The target is the putative tail fiber protein gp53-like C-terminal domain-containing protein of Brucella pseudogrignonensis.

Target sequence: MGGVDNAAYKKLPGGLIFQTGSVTQTGTDYRINFPSAFPTACMWVKARSTYPIEGIQYLGIATTGKTASGVDIRVRNMVNGGTVQPQGSVPVEWFAVGY

Starting antibody Fv, numbered sequentially along each chain: VH: QVKLQQSGAEFVKAGASVKLSCKTSGYTRYGFAIHWVKQSPGQGLEWIGEIDTYYGIPNYNQKFKGKATLTVDKSSSTAYMHLNSLTSEDSAVYYCTSYYGYSQSWGQGTTVTVSS VL: DIELTQSPLSLPVSLGDQASISCTSSQSLTNSEGNAILHWYLQKPGQSPKLLIYTASNRESGVPDRFSGSGSGTDFTLKISRVEAADLGIYFCSQIYLQPVTFGGGTKLEIK

All structures and effects described here come from a structural model and remain unverified predictions.

The first variant combines heavy-chain E50N and light-chain Q99N. Glu50 hydrogen-bonds to the backbone of target Thr26, and Gln99 to target Gln25. Predicted affinity is essentially unchanged, so the starting design remains the parent sequence. Asn99 keeps its bond while Asn50 only grazes the target, suggesting that Glu50's bond is dispensable.

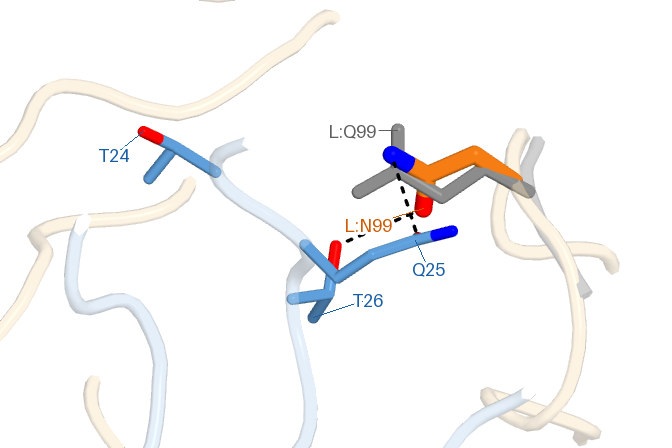
Light-chain Q99N near target Thr24, Gln25 and Thr26, with the old side chain gray, the new one orange and target residues blue. These views use one predicted model apiece and draw its polar contacts as dashes; the text counts only contacts that most of the models share.

Heavy-chain G31M adds a side chain in CDR-H1, where glycine skims target Tyr51 and Gln87. The mutation is predicted to be harmless but is not kept. Methionine settles against target Tyr51, Leu59, Gln87 and Val90, though contacts lost elsewhere may offset this.

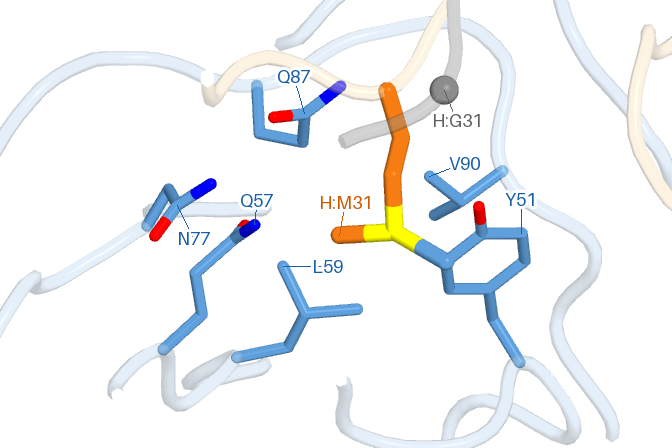
Heavy-chain G31M among target Tyr51, Leu59, Gln87 and Val90.

Next come heavy-chain Y30W and Y102F with light-chain N31R. Tyr30 rests on target Gln57, Asn77 and Gln87, Tyr102 lies on target Pro86, and Asn31 brushes target Asp29 and Asp72. The variant underperforms badly in silico. It cannot be placed reliably on the target, and no single mutation can be blamed.

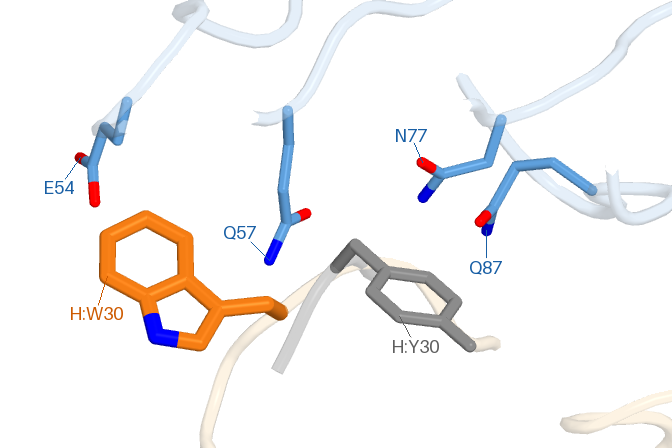
Heavy-chain Y30W, overlaid on the parent's pose, near target Gln57, Asn77 and Gln87.

Heavy-chain G31H and light-chain I37H put histidines at two lightly engaged positions, the first near target Tyr51 and Gln87, the second near target Asp29. Predicted affinity is far lower. With no dependable binding pose, contacts offer no explanation.

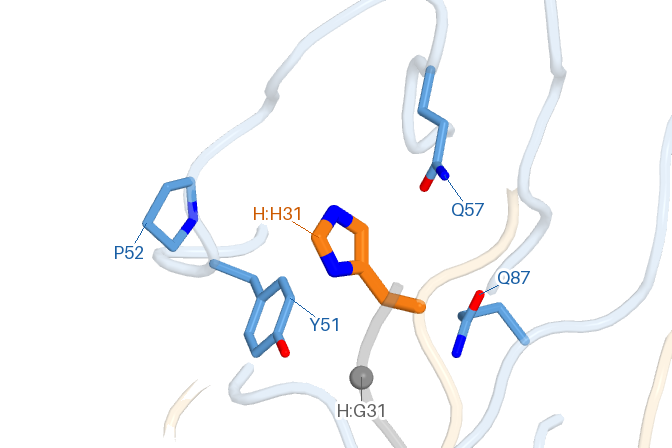
Heavy-chain G31H near target Tyr51, Pro52 and Gln87.

Heavy-chain Y30E and G101A accompany light-chain S32Y. Tyr30 lies against target Gln57, Asn77 and Gln87, Gly101 grazes target Pro86, and Ser32 in CDR-L1 hydrogen-bonds to target Thr64, Gly65 and Asp72. The modelled interface deteriorates. Glu30 finds no stable partner, Ala101 changes little, and Tyr32 retains only its backbone bond to Asp72. Losing serine's small, well-placed hydroxyl is one plausible cause.

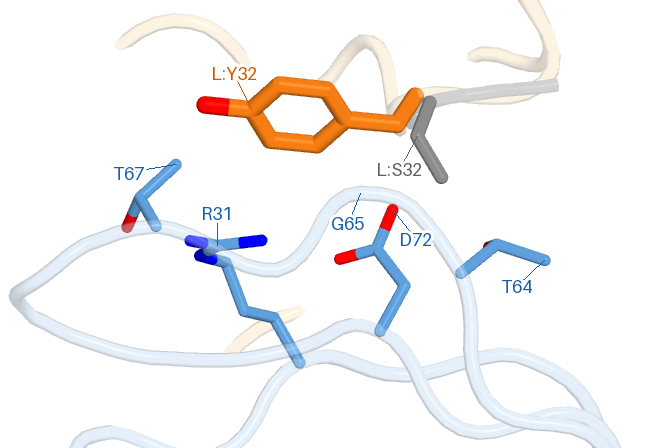
Light-chain S32Y beside target Thr64, Gly65 and Asp72.

Heavy-chain Y30R alone replaces the ring that touches target Gln57, Asn77 and Gln87. Predicted affinity holds level, and the parent sequence stays. Arginine forms a salt bridge with target Glu54, apparently an even trade for tyrosine's packing.

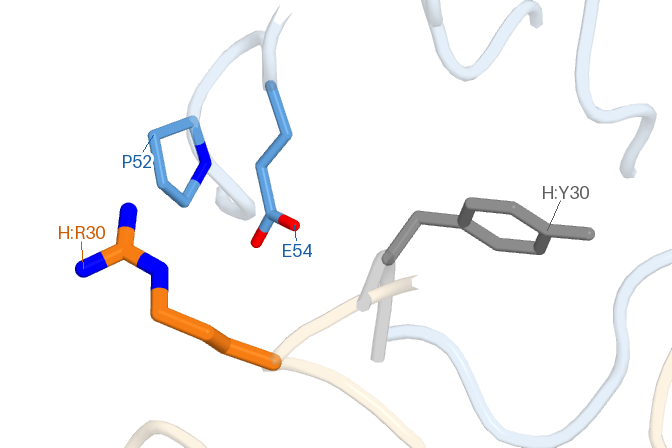
Heavy-chain Y30R, with the parent overlaid on the new pose, near target Pro52 and Glu54.

In CDR-H3, heavy-chain Y102D swaps the ring lying on target Pro86 for a short acid. This is predicted to be harmless, though it is not adopted. Aspartate still touches Pro86, so the contact does not seem to need an aromatic residue.

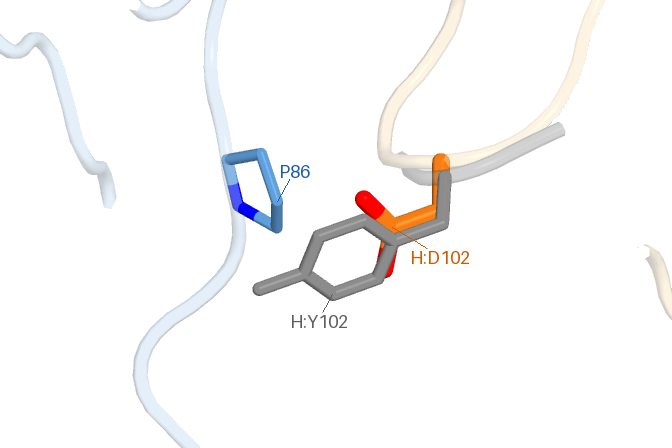
Heavy-chain Y102D beside target Pro86.

Light-chain I37T makes a CDR-L1 residue that hardly reaches target Asp29 smaller and more polar. It is predicted to weaken binding greatly, and no reliable pose emerges. So slight a contact cannot explain this. Isoleucine may instead support the antibody's own loops, which would also fit the I37H variant.

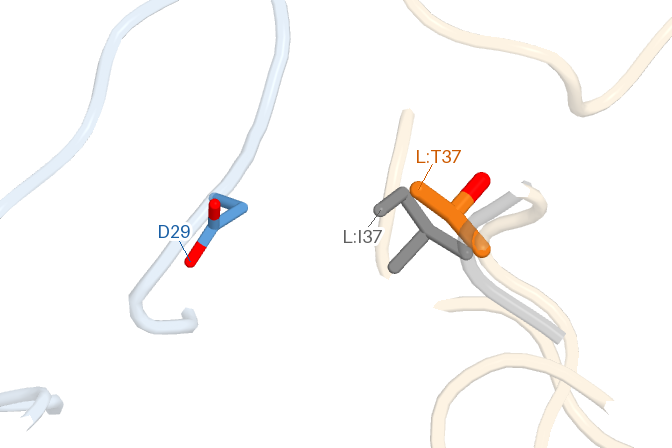
Light-chain I37T near target Asp29.

Heavy-chain Y30R and G31M return together with heavy-chain E50S, which removes the glutamate bonded to the backbone of target Thr26. The modelled interface improves, and this variant becomes the parent sequence. Arg30 pairs with target Glu54, Met31 contacts target Tyr51, Val90 and Pro91, and Ser50 meets target Gln25, as do heavy-chain Ala33 and Asp52. The smaller serine may let Gln25 approach. However, Y30R and G31M are each neutral alone and E50S is not isolated, so the credit belongs to the set.

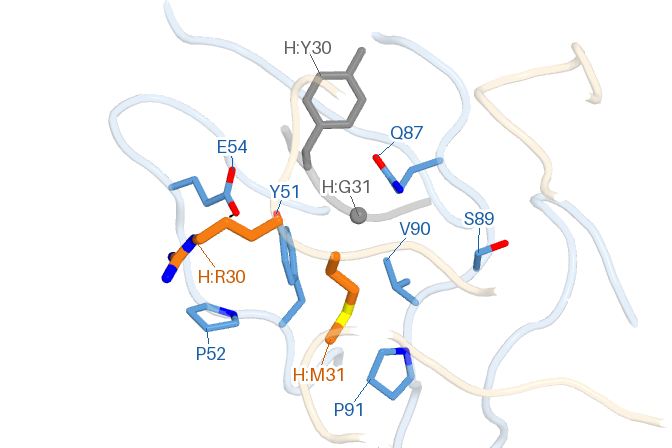
Heavy-chain G31M and Y30R near target Tyr51, Glu54, Val90 and Pro91.

Light-chain Y97F and P100V both fall in CDR-L3. Tyr97 lies against target Tyr30 and Arg31, pairs backbones with Arg31 and hydrogen-bonds to target Asp72, while Pro100 has no lasting contact. The variant underperforms by a wide margin in silico. Phe97 keeps the Tyr30 and Arg31 contacts but loses Asp72, Val100 stays unengaged, and the pose shifts. The missing hydroxyl is a likely cause, though losing proline could also alter the loop.

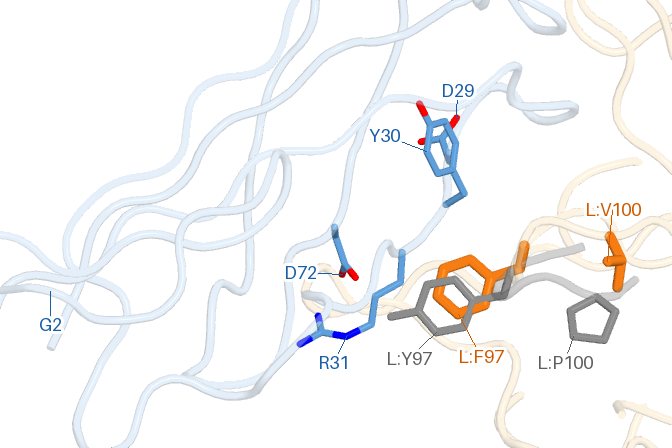
Light-chain Y97F and P100V near target Tyr30, Arg31 and Asp72.

Heavy-chain R30N and light-chain S32Q replace the arginine paired with target Glu54 and the serine bonded to target Thr64, Gly65 and Asp72. Predicted affinity is much lower. The antibody moves, Asn30 loses touch with the target, and Gln32 makes none of serine's side-chain bonds. As with S32Y, a larger residue seems unable to stand in for serine, but both variants also change heavy-chain position 30.

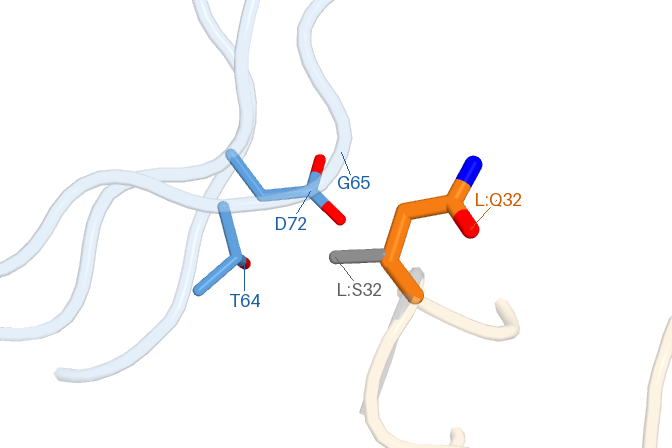
Light-chain S32Q beside target Thr64, Gly65 and Asp72.

Three tyrosines change in heavy-chain Y54A and Y102L with light-chain Y97F. They contact target Pro52, Pro86 and the Tyr30, Arg31 and Asp72 patch, respectively. The modelled interface deteriorates sharply. In a shifted pose, Ala54 touches target Tyr51, Leu102 stays on Pro86, and Phe97 again lacks the Asp72 bond. That recurring loss is suggestive, although removing the Tyr54 ring may contribute.

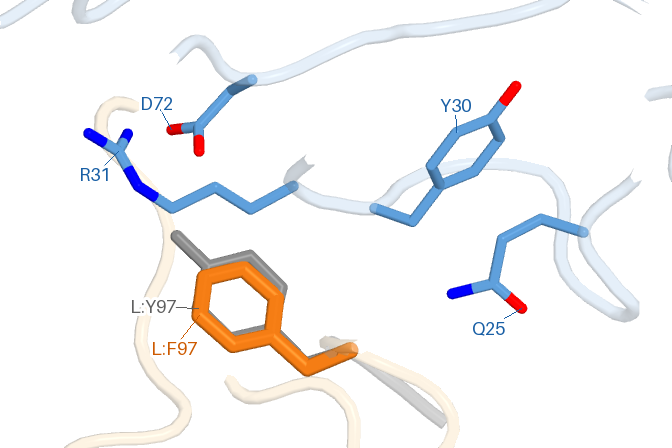
Light-chain Y97F near target Tyr30, Arg31 and Asp72.

Heavy-chain I57K alters a CDR-H2 residue whose backbone bonds to target Gln25. Predicted affinity barely moves, and the mutation is set aside. Lysine bonds to target Ser22 instead, and heavy-chain His35 gains contacts while the heavy-chain Arg30 salt bridge disappears. These exchanges appear to cancel.

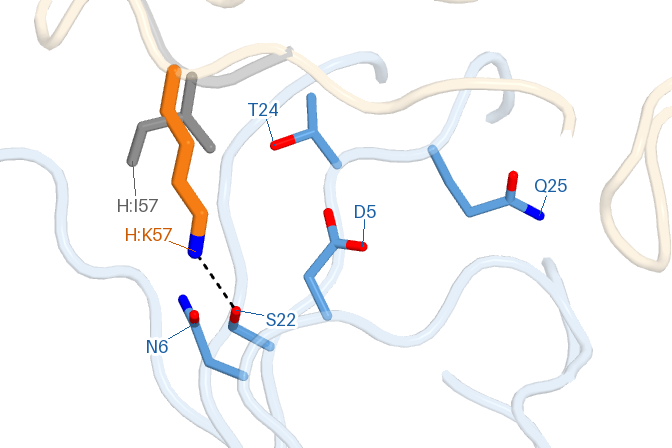
Heavy-chain I57K near target Ser22, Thr24 and Gln25.

Light-chain Y97W, on its own, enlarges the ring that meets target Tyr30, Arg31 and Asp72. It is predicted to be very harmful. Tryptophan touches all three and keeps the backbone pairing, yet makes no hydrogen bond to Asp72. Both Y97F variants lack the same bond, so aromatic packing probably cannot substitute for tyrosine's hydroxyl.

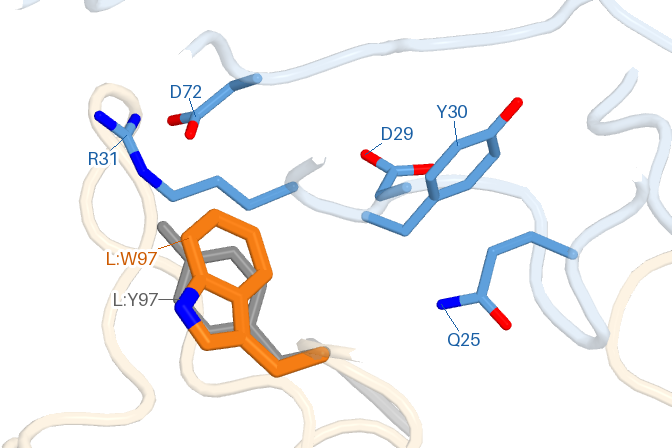
Light-chain Y97W against target Tyr30, Arg31 and Asp72.

Light-chain E33L removes a glutamate that forms a salt bridge with target Arg74 but sits close to the like charge of target Asp29. The variant matches the parent sequence in silico and is not retained. Leucine rests on target Thr64 and Arg74, and this packing, with relief from repulsion, may repay the lost bridge.

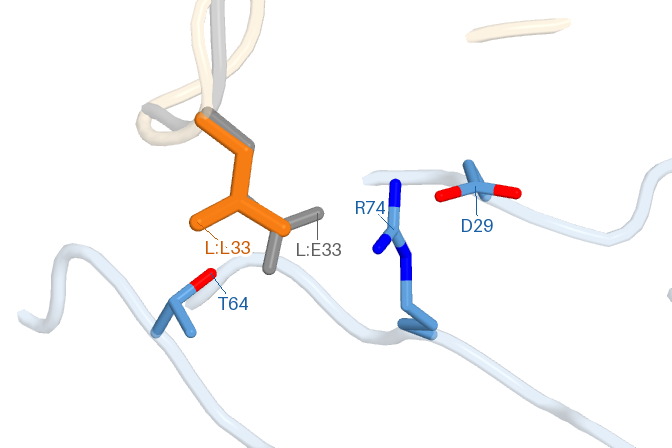
Light-chain E33L among target Asp29, Thr64 and Arg74.

Light-chain I96N places an amide in CDR-L3, where isoleucine only skirts target Gly27, Asp29 and Tyr30. It is predicted to strengthen binding and joins the parent sequence. Asn96 hydrogen-bonds to target Thr26 and, through its backbone, to target Gln25. The pose shifts, with heavy-chain Arg30 leaving target Glu54 for Pro86 and Gln87. A small polar residue likely suits this polar target loop better than a hydrophobic one.

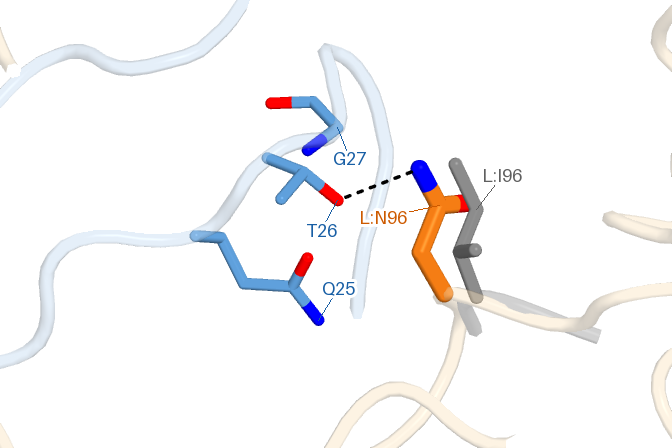
Light-chain I96N beside target Gln25, Thr26 and Gly27.

Heavy-chain Y99H is paired with light-chain E33L. Tyr99 in CDR-H3 leans on target Thr26, and Glu33 still lies between target Arg74 and Asp29. Predicted affinity is higher, and both mutations are carried forward. His99 keeps Thr26, adds target Gly88 and bonds through its backbone to target Ser89, while Leu33 again contacts target Thr64 and Arg74. The smaller ring may allow a closer fit. E33L's earlier neutrality points toward histidine, but that comparison used a different parent sequence.

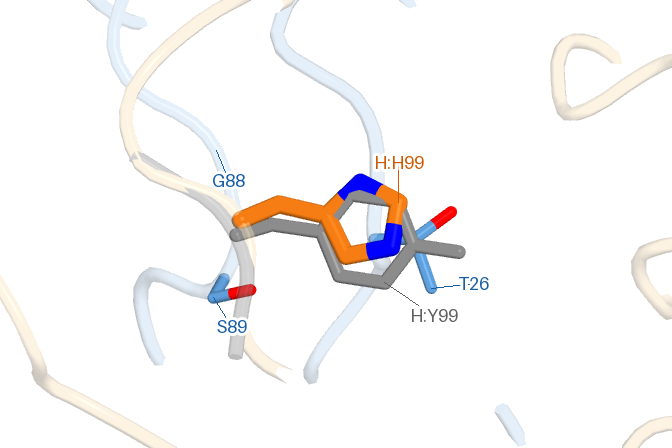
Heavy-chain Y99H among target Thr26, Gly88 and Ser89.

Heavy-chain F32L changes a CDR-H1 ring now nestled among target Tyr51, Leu59, Gln87 and Val90. The mutation is predicted to weaken binding and is dropped. Leucine makes only glancing contacts and loses Leu59 and Val90, so it is probably too small to fill this largely hydrophobic patch.

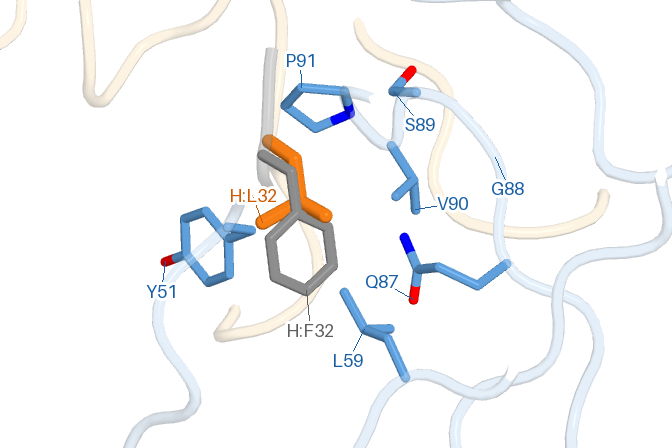
Heavy-chain F32L near target Tyr51, Leu59, Gln87 and Val90.

The best design carries heavy-chain Y30R, G31M, E50S and Y99H with light-chain E33L and I96N. It far outperforms the starting design in silico, with a confidently modelled interface.

Final sequence: VH: QVKLQQSGAEFVKAGASVKLSCKTSGYTRRMFAIHWVKQSPGQGLEWIGSIDTYYGIPNYNQKFKGKATLTVDKSSSTAYMHLNSLTSEDSAVYYCTSHYGYSQSWGQGTTVTVSS VL: DIELTQSPLSLPVSLGDQASISCTSSQSLTNSLGNAILHWYLQKPGQSPKLLIYTASNRESGVPDRFSGSGSGTDFTLKISRVEAADLGIYFCSQNYLQPVTFGGGTKLEIK

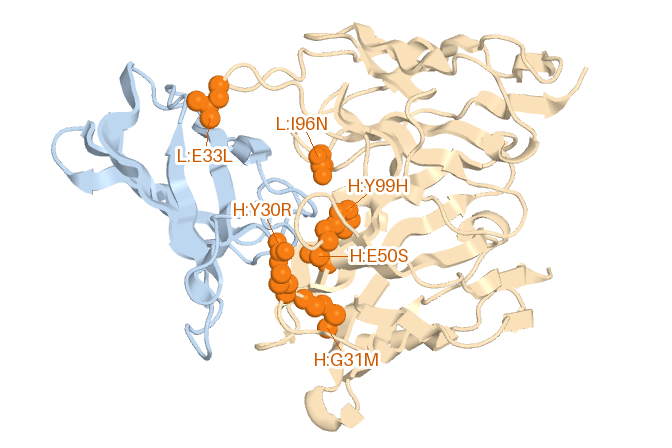
The final complex, with the target pale blue, the antibody pale orange and the changed side chains as orange spheres.

The predictions favor precise hydrogen bonding around target Asp72, supplied by tyrosine at light-chain 97 and, less certainly, serine at light-chain 32. Along target Thr24 to Thr26, they favor compact polar residues: light-chain Asn96 most clearly, with heavy-chain Ser50 and His99 supported only in combinations. The patch formed by target Tyr51, Leu59 and Val90 prefers the aromatic ring of heavy-chain Phe32. Heavy-chain Arg30 offers a long hydrogen-bond donor to target Gln85, Pro86 and Gln87.

Salt bridges to target Glu54 and Arg74 appear expendable, heavy-chain 102 tolerates aspartate, and heavy-chain Met31 makes no notable contact in the final pose. The predictions argue against replacing light-chain Tyr97 even with another aromatic, enlarging light-chain Ser32, shrinking heavy-chain Phe32, or making light-chain Ile37 polar, however little it touches the target.